# Interface substitutions in a minibinder against a Bacteroidota thioredoxin-family protein

The target is a Bacteroidota protein annotated as a thiol-disulfide isomerase or thioredoxin, and the sequence shown may be one domain of it.

Target sequence: MKRSLLIFSFLLLNFSNVLAQLPIDEQKKMVGQKIGALKFTDYILNVADQENFENKYKILEFWASWCKPCLKAVPHLNKLKSKFTDRKDLIFLSITHESPEKIKATLDKIKFETSVVSDQNKKIHKDLKIEFNGVMILPRTVLINSKNKVVWYGTPSQLNKKIINQFLEANEEL

Starting 75-residue minibinder: DEDPEFTIKLFVEDGILKIKVVKKSDKELSKEIQELLKKVEGMKIENEKQMLKVAQQIVKAAKKNGQHVSVFVMQ

Predicted starting complex, target first:
Amino acid sequence: MKRSLLIFSFLLLNFSNVLAQLPIDEQKKMVGQKIGALKFTDYILNVADQENFENKYKILEFWASWCKPCLKAVPHLNKLKSKFTDRKDLIFLSITHESPEKIKATLDKIKFETSVVSDQNKKIHKDLKIEFNGVMILPRTVLINSKNKVVWYGTPSQLNKKIINQFLEANEEL
Amino acid sequence: DEDPEFTIKLFVEDGILKIKVVKKSDKELSKEIQELLKKVEGMKIENEKQMLKVAQQIVKAAKKNGQHVSVFVMQ
């Protein structure tokens, strides 16, 4: 009876390992890890071409033009950004995998106060587990500190001034 | 990085799973994938993990049938 339970547990672990490769599980593993420099395929709005984000606190917001909850969050993100204009070491990046043409069409209808970039090759989406094994999750918020350490994953609805203040005040050793 | 043959968007309206398929080729989704989509569309969704498990099943079925798909989960 105990041998049968161990064999069953082994099969469940192997089966769960195959099924447990979800983006959210990979995102949990990313917290505390350093990433490489952020580079994008296109720099569209409120950002210089090839802008350098080293030594900045980074709030990343992943979106798409067809993602209604992403677009509904834009006024909230604009308001949050406006509360931190004195923080020159903080940048809000709105990131999509879509083409510049689709981005510009969205910008005609919805005002982004954040910096808008495109990751058309999805390198940053994949590095941060926004897309994993052919599955992408939107919307998604990622907080990355000034030393390129991933600190937090969430949604724009979960992001508020208290969380941003804690992020900016956090010990770099975390 | 490579363009998928199909893009499958999973989203929720009034707690119910909705699916939109966008074709990039003249090929049809395999019968297995079509049956899977029909089975899961309309299921009650209470959390994000349920949607992600459906997305994973779609990707797994696509790999089994030699089809390249991308699945977007939105809520």

The site on the target includes a strand running through V135, M136, I137 and L138, a nonpolar patch at L22, P23 and I24, and a surface around W66. In the starting design, binder strand 3 pairs with the target strand, helix 2 lies against the nonpolar patch, and side chains from strands 1 and 3 meet target W66. All structures and binding effects described here are predictions, not experimental findings. Each mutant is compared with the parent sequence, meaning the best design up to that point.

## L52Y+Q56I+V71F

Applied to the starting design, L52Y+Q56I+V71F is predicted to strongly disfavor binding. Binder L52 rests against target L22, P23, I24 and I137, whereas Y52 loses P23. Binder I56 still meets target L22, and F71 keeps its backbone hydrogen bonds while reaching target V135. Elsewhere, binder E48 loses its salt bridge to target R140, and binder K49 leaves target L22. Added bulk may displace helix 2, but no single substitution can be blamed.

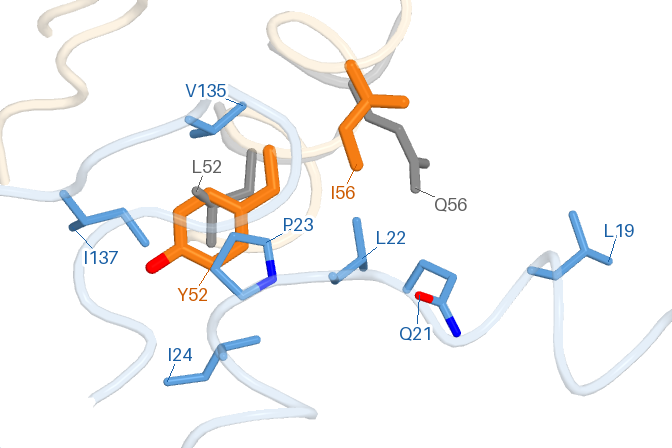
L52Y+Q56I near target L22, P23, I24 and I137, with old side chains gray, new ones orange and target residues blue. Each close-up shows one of several predicted models, with close polar atoms joined by dashes; only those that persist from model to model count as bonds in the text.

## L52F+Q56K+F72W

Consider L52F+Q56K+F72W, which is expected to hurt binding. Like tyrosine, F52 loses target P23. Binder K56 touches target A20 as well as L22, while W72 keeps target W66 and H97 but gives up M136. Binder V73 and Q75 gain contact with target I137, but the binder-to-target pairs K9–W66, E48–R140 and K49–L22 disappear. The larger rings may fit less well, although their effects are not isolated.

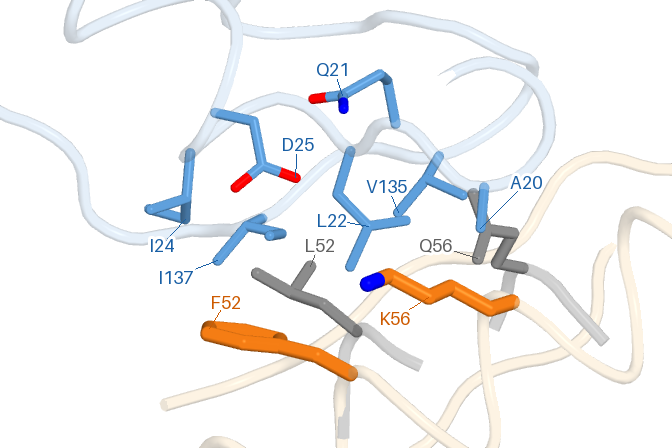
L52F+Q56K beside target A20, L22, I24 and I137.

## E48Y+A55L+V73T

For the binder carrying E48Y+A55L+V73T, predicted association is strongly disfavored relative to the parent sequence. Uncharged Y48 touches target I24 in place of I137 and cannot form the salt bridge to target R140. Binder L55 extends beyond target V135 to L22 and I137, and T73 also meets target I137 while remaining paired through its backbone. Binder L52 loses target I24 and I137, suggesting that the new contacts come at the expense of the existing fit.

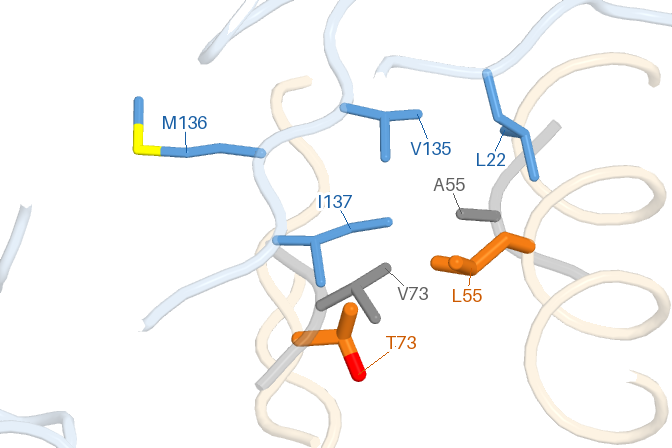
A55L+V73T with target L22, V135, M136 and I137.

## A55N

Much weaker binding is computed for A55N. In the parent sequence, the alanine methyl group sits against target V135. The mutant cannot be placed reliably on the target, so its contacts are unknown. A larger, polar amide plausibly suits this close nonpolar contact poorly.

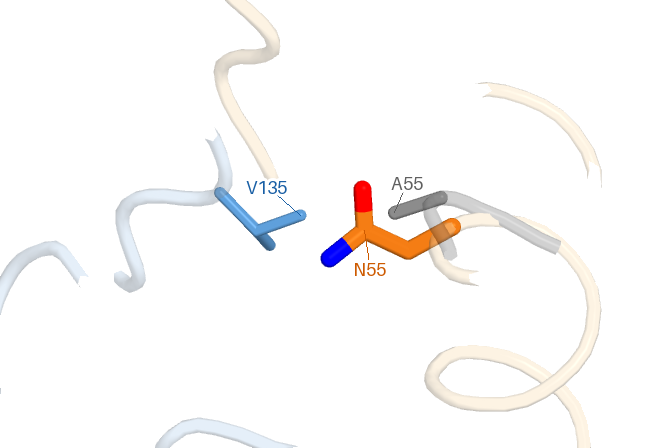
A55N, overlaid on the parent pose, next to target V135.

## K49R

Applied to the parent sequence, K49R favors predicted binding. On helix 2, arginine preserves the lysine's contacts with target L22 and I24 and adds a salt bridge to target D25. It also approaches the like charge of target K28, but the new ion pair appears to outweigh any repulsion. K49R is carried forward.

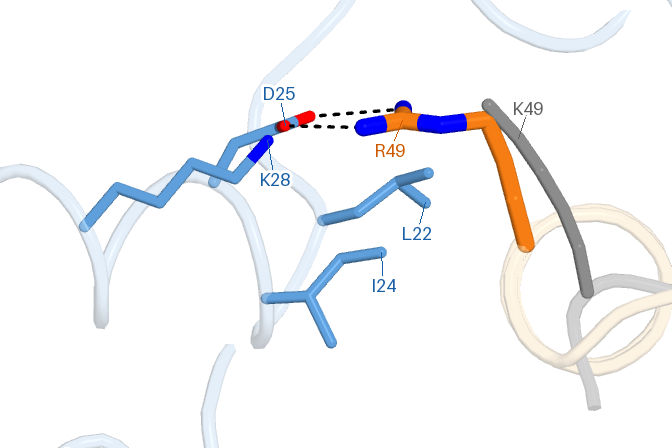
K49R among target L22, I24, D25 and K28.

## K9R+S30A+M74I

Turning to K9R+S30A+M74I, the combination is predicted to help binding. On strand 1, R9 lies against target W66 as lysine does, and binder loop position 30 has no persistent target contact with either side chain. On strand 3, the parent's M74 touches target W66, C67 and P69, while I74 retains W66 and P69. A salt bridge between binder D1 and target K126 is lost. These contacts do not explain the gain, and all three substitutions enter the parent sequence together.

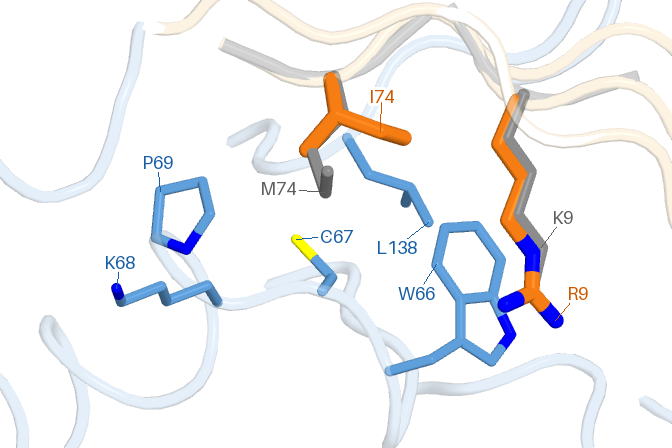
K9R+M74I around target W66, C67 and P69.

## V73I

With V73I, modelled association is strongly disfavored relative to the new parent sequence. Binder V73 forms backbone hydrogen bonds with target M136 and L138. Isoleucine keeps them and adds contact with target V135, so no lost contact accounts for the decline. One possibility is that the paired strands leave little room for even one more carbon.

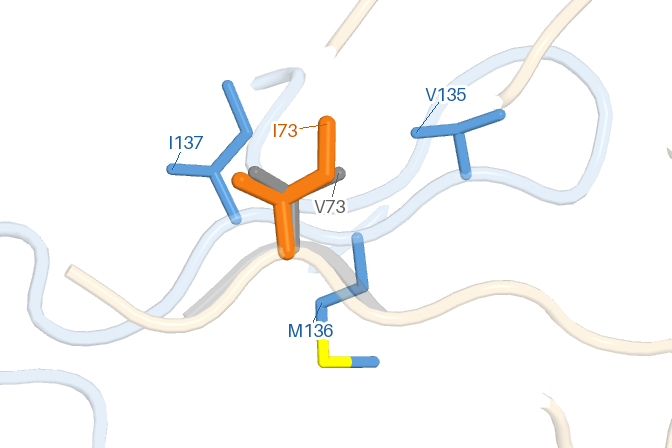
V73I opposite target V135, M136 and I137.

## Q56N

Essentially unaltered binding is computed for Q56N. In the parent sequence, Q56 on helix 2 touches target L22 and hydrogen bonds to the backbone of target Q21. The shorter asparagine keeps only the L22 contact, which suggests that the hydrogen bond contributes little. Q56 is retained.

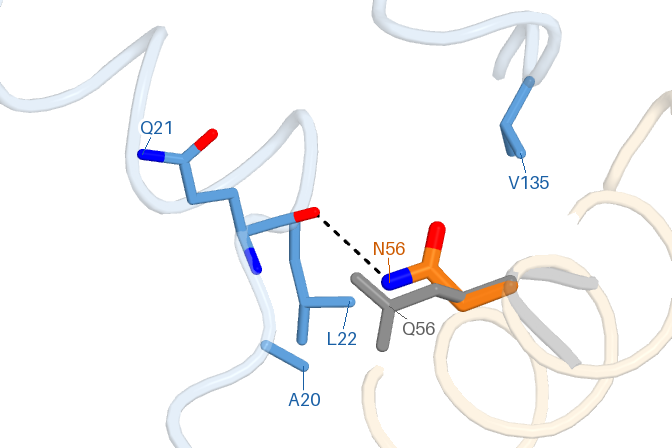
Q56N near target Q21 and L22.

## V59T

Applied to the parent sequence, V59T is predicted to be roughly binding-neutral. Both side chains sit against target G134 from helix 2. Threonine is close to valine in shape, and its hydroxyl is apparently tolerated beside this target loop. The substitution is not adopted.

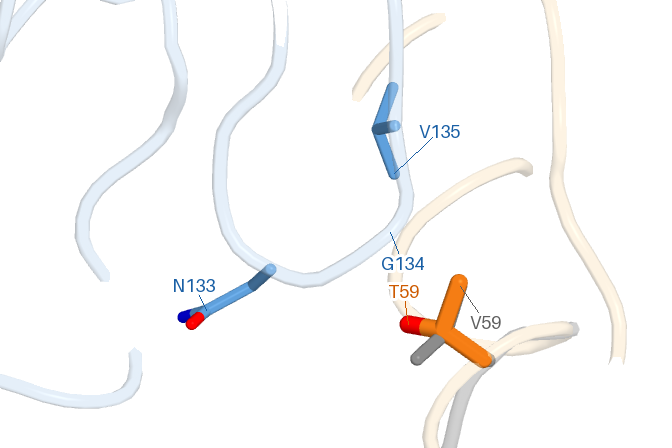
V59T beside target N133, G134 and V135.

## V73W

Consider V73W, which is expected to hurt binding severely. The backbone bonds to target M136 and L138 persist, and both W73 and binder Q75 gain contact with target I137. On helix 2, however, E48 loses its salt bridge to target R140 and R49 loses target I24. The large indole may push the helix away from its position on the target.

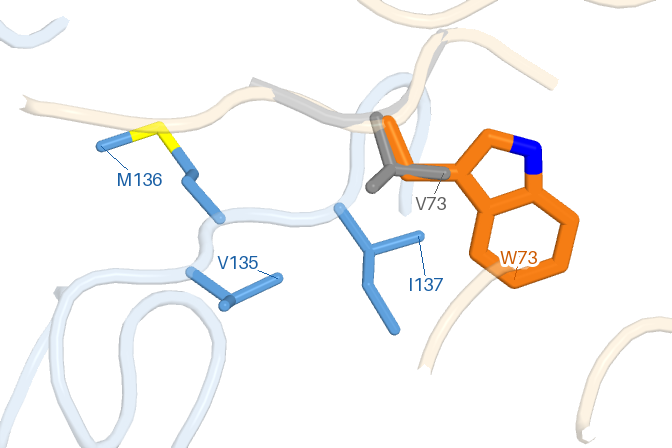
V73W facing target V135, M136 and I137.

## E2M+V71T+I74L

For the binder carrying E2M+V71T+I74L, predicted association is disfavored relative to the parent sequence. Binder E2 only grazes target N121, and M2 has no lasting contact. T71 keeps the strand pairing and adds a hydrogen bond to the backbone of target G134, while L74 holds target W66 but loses P69. Binder D1 regains its salt bridge to target K126. Poorer packing at position 74 or added polarity at 71 could outweigh these gains, but the mutant does not separate them.

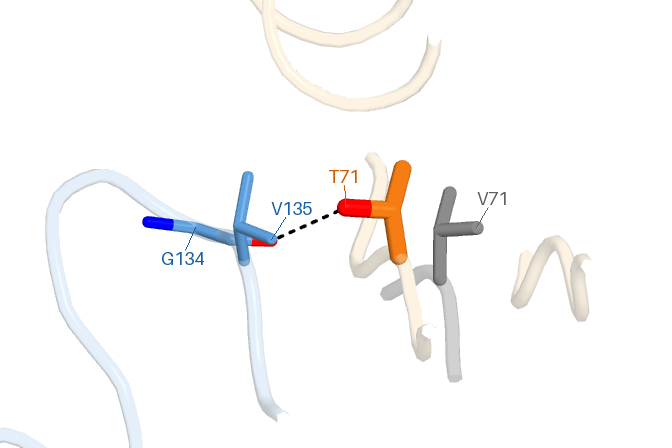
V71T alongside target G134 and V135.

## R9W+E48L+A55F

Much weaker binding is computed for R9W+E48L+A55F. In the parent sequence, these binder positions engage target W66, R140 and V135, respectively. No dependable bound arrangement emerges for the mutant. Leucine cannot form the E48 salt bridge, and phenylalanine may crowd position 55, in line with the other enlargements there, but both explanations are inferences.

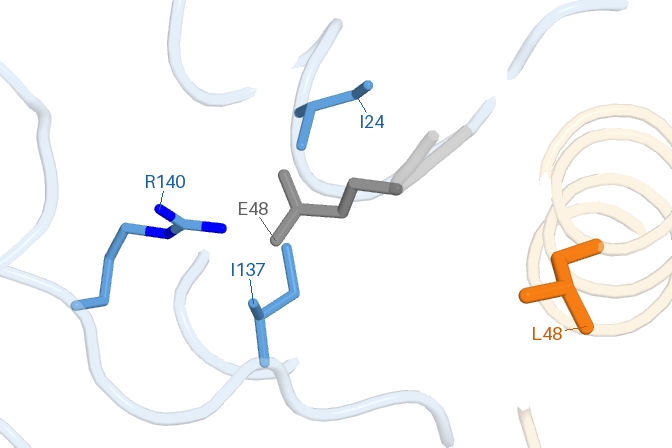
E48L, overlaid on the parent pose, with target I24, I137 and R140.

## Q56V

Applied to the parent sequence, Q56V is about binding-neutral in the model. Valine loses the hydrogen bond to target Q21 and only brushes target L22 and V135, while the salt bridge from binder D1 to target K126 returns. Together with Q56N, this suggests that glutamine is dispensable here. The parent sequence is unchanged.

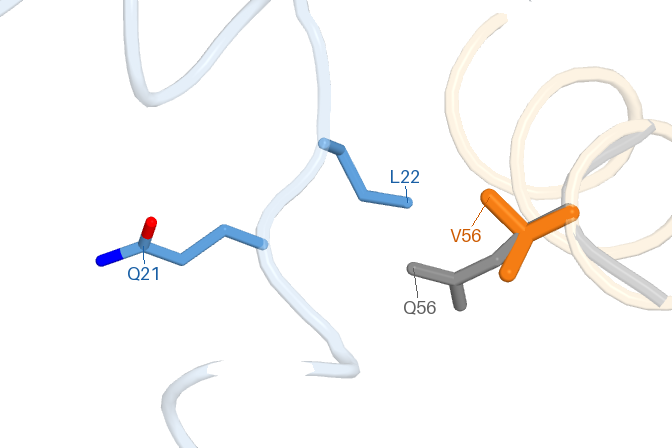
Q56V next to target Q21 and L22.

## V73L

Turning to V73L, the substitution is predicted to hurt binding greatly. Leucine maintains the backbone bonds to target M136 and L138 and reaches target I137. Binder Q56 loses its bond to target Q21, but Q56N and Q56V lose that bond with little effect. A size limit at position 73 is more plausible, since isoleucine, tryptophan and leucine all fare poorly.

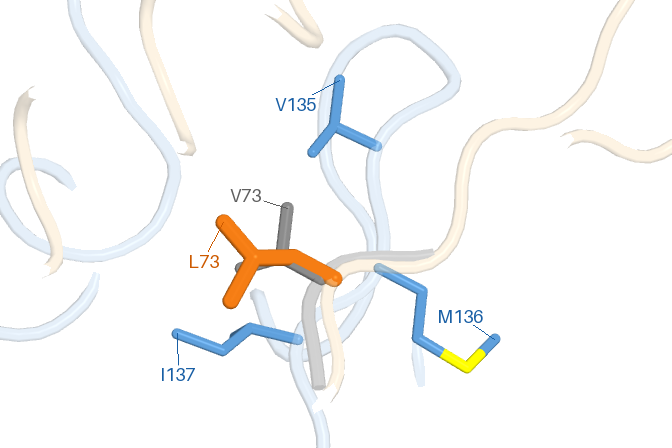
V73L across from target V135, M136 and I137.

## Q56I+V69N+V71T

For the binder carrying Q56I+V69N+V71T, computed association is strongly disfavored relative to the parent sequence. In the parent, Q56 meets target Q21 and L22, V69 lightly touches target G134, and V71 pairs with target G134 and M136. The mutant's placement is too uncertain to assign contacts. Replacing two valines with polar residues may destabilize strand 3, though a contribution from Q56I cannot be excluded.

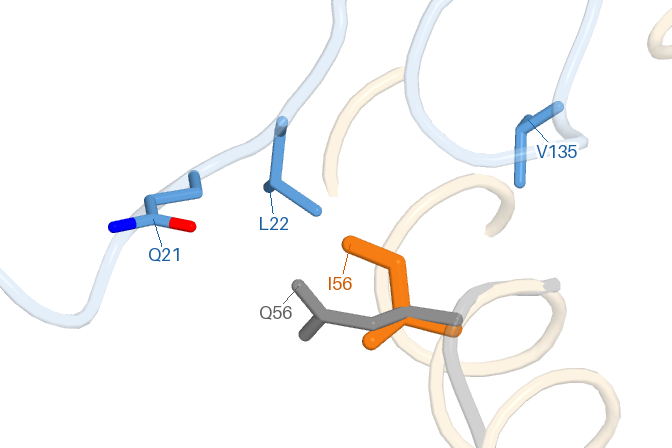
Q56I, overlaid on the parent pose, near target Q21, L22 and V135.

## Final design: K9R+S30A+K49R+M74I

The best design combines K49R with K9R+S30A+M74I. It is predicted to bind far better than the starting design, and its interface is modelled with confidence.

Final sequence: DEDPEFTIRLFVEDGILKIKVVKKSDKELAKEIQELLKKVEGMKIENERQMLKVAQQIVKAAKKNGQHVSVFVIQ

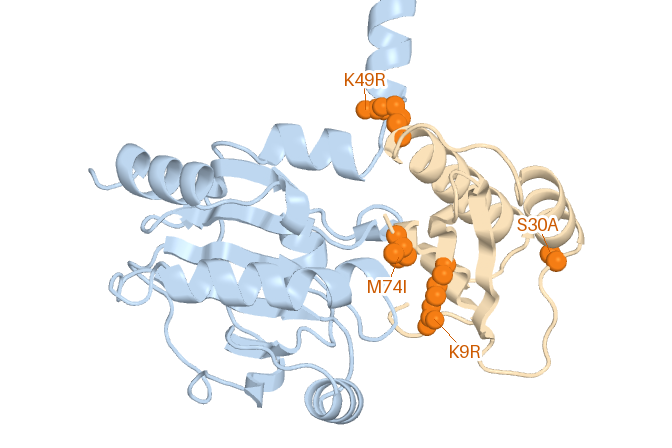
The final complex, with the target pale blue, the binder pale orange and side chains that differ from the start as orange spheres.

The predictions favor a binder that extends the target's sheet, with V71, V73 and Q75 bonding to the backbone at target G134, M136 and L138. Valine is preferred at position 73, where every larger side chain tried is strongly disfavored despite added contact. Binder R9, F72 and I74 cover target W66, although their individual contributions are unresolved.

On helix 2, the favored arrangement has arginine at 49 to reach target D25, a small alanine at 55 against target V135, leucine at 52 on the nonpolar patch, and glutamate at 48 opposite target R140. Position 56 tolerates asparagine or valine, and position 59 tolerates threonine. The predictions argue most directly against enlarging V73 or placing asparagine at 55. On the weaker evidence of combined substitutions, they also discourage bulky residues at 55, aromatic rings at 52, loss of the charge at 48, and polar replacements for the strand 3 valines.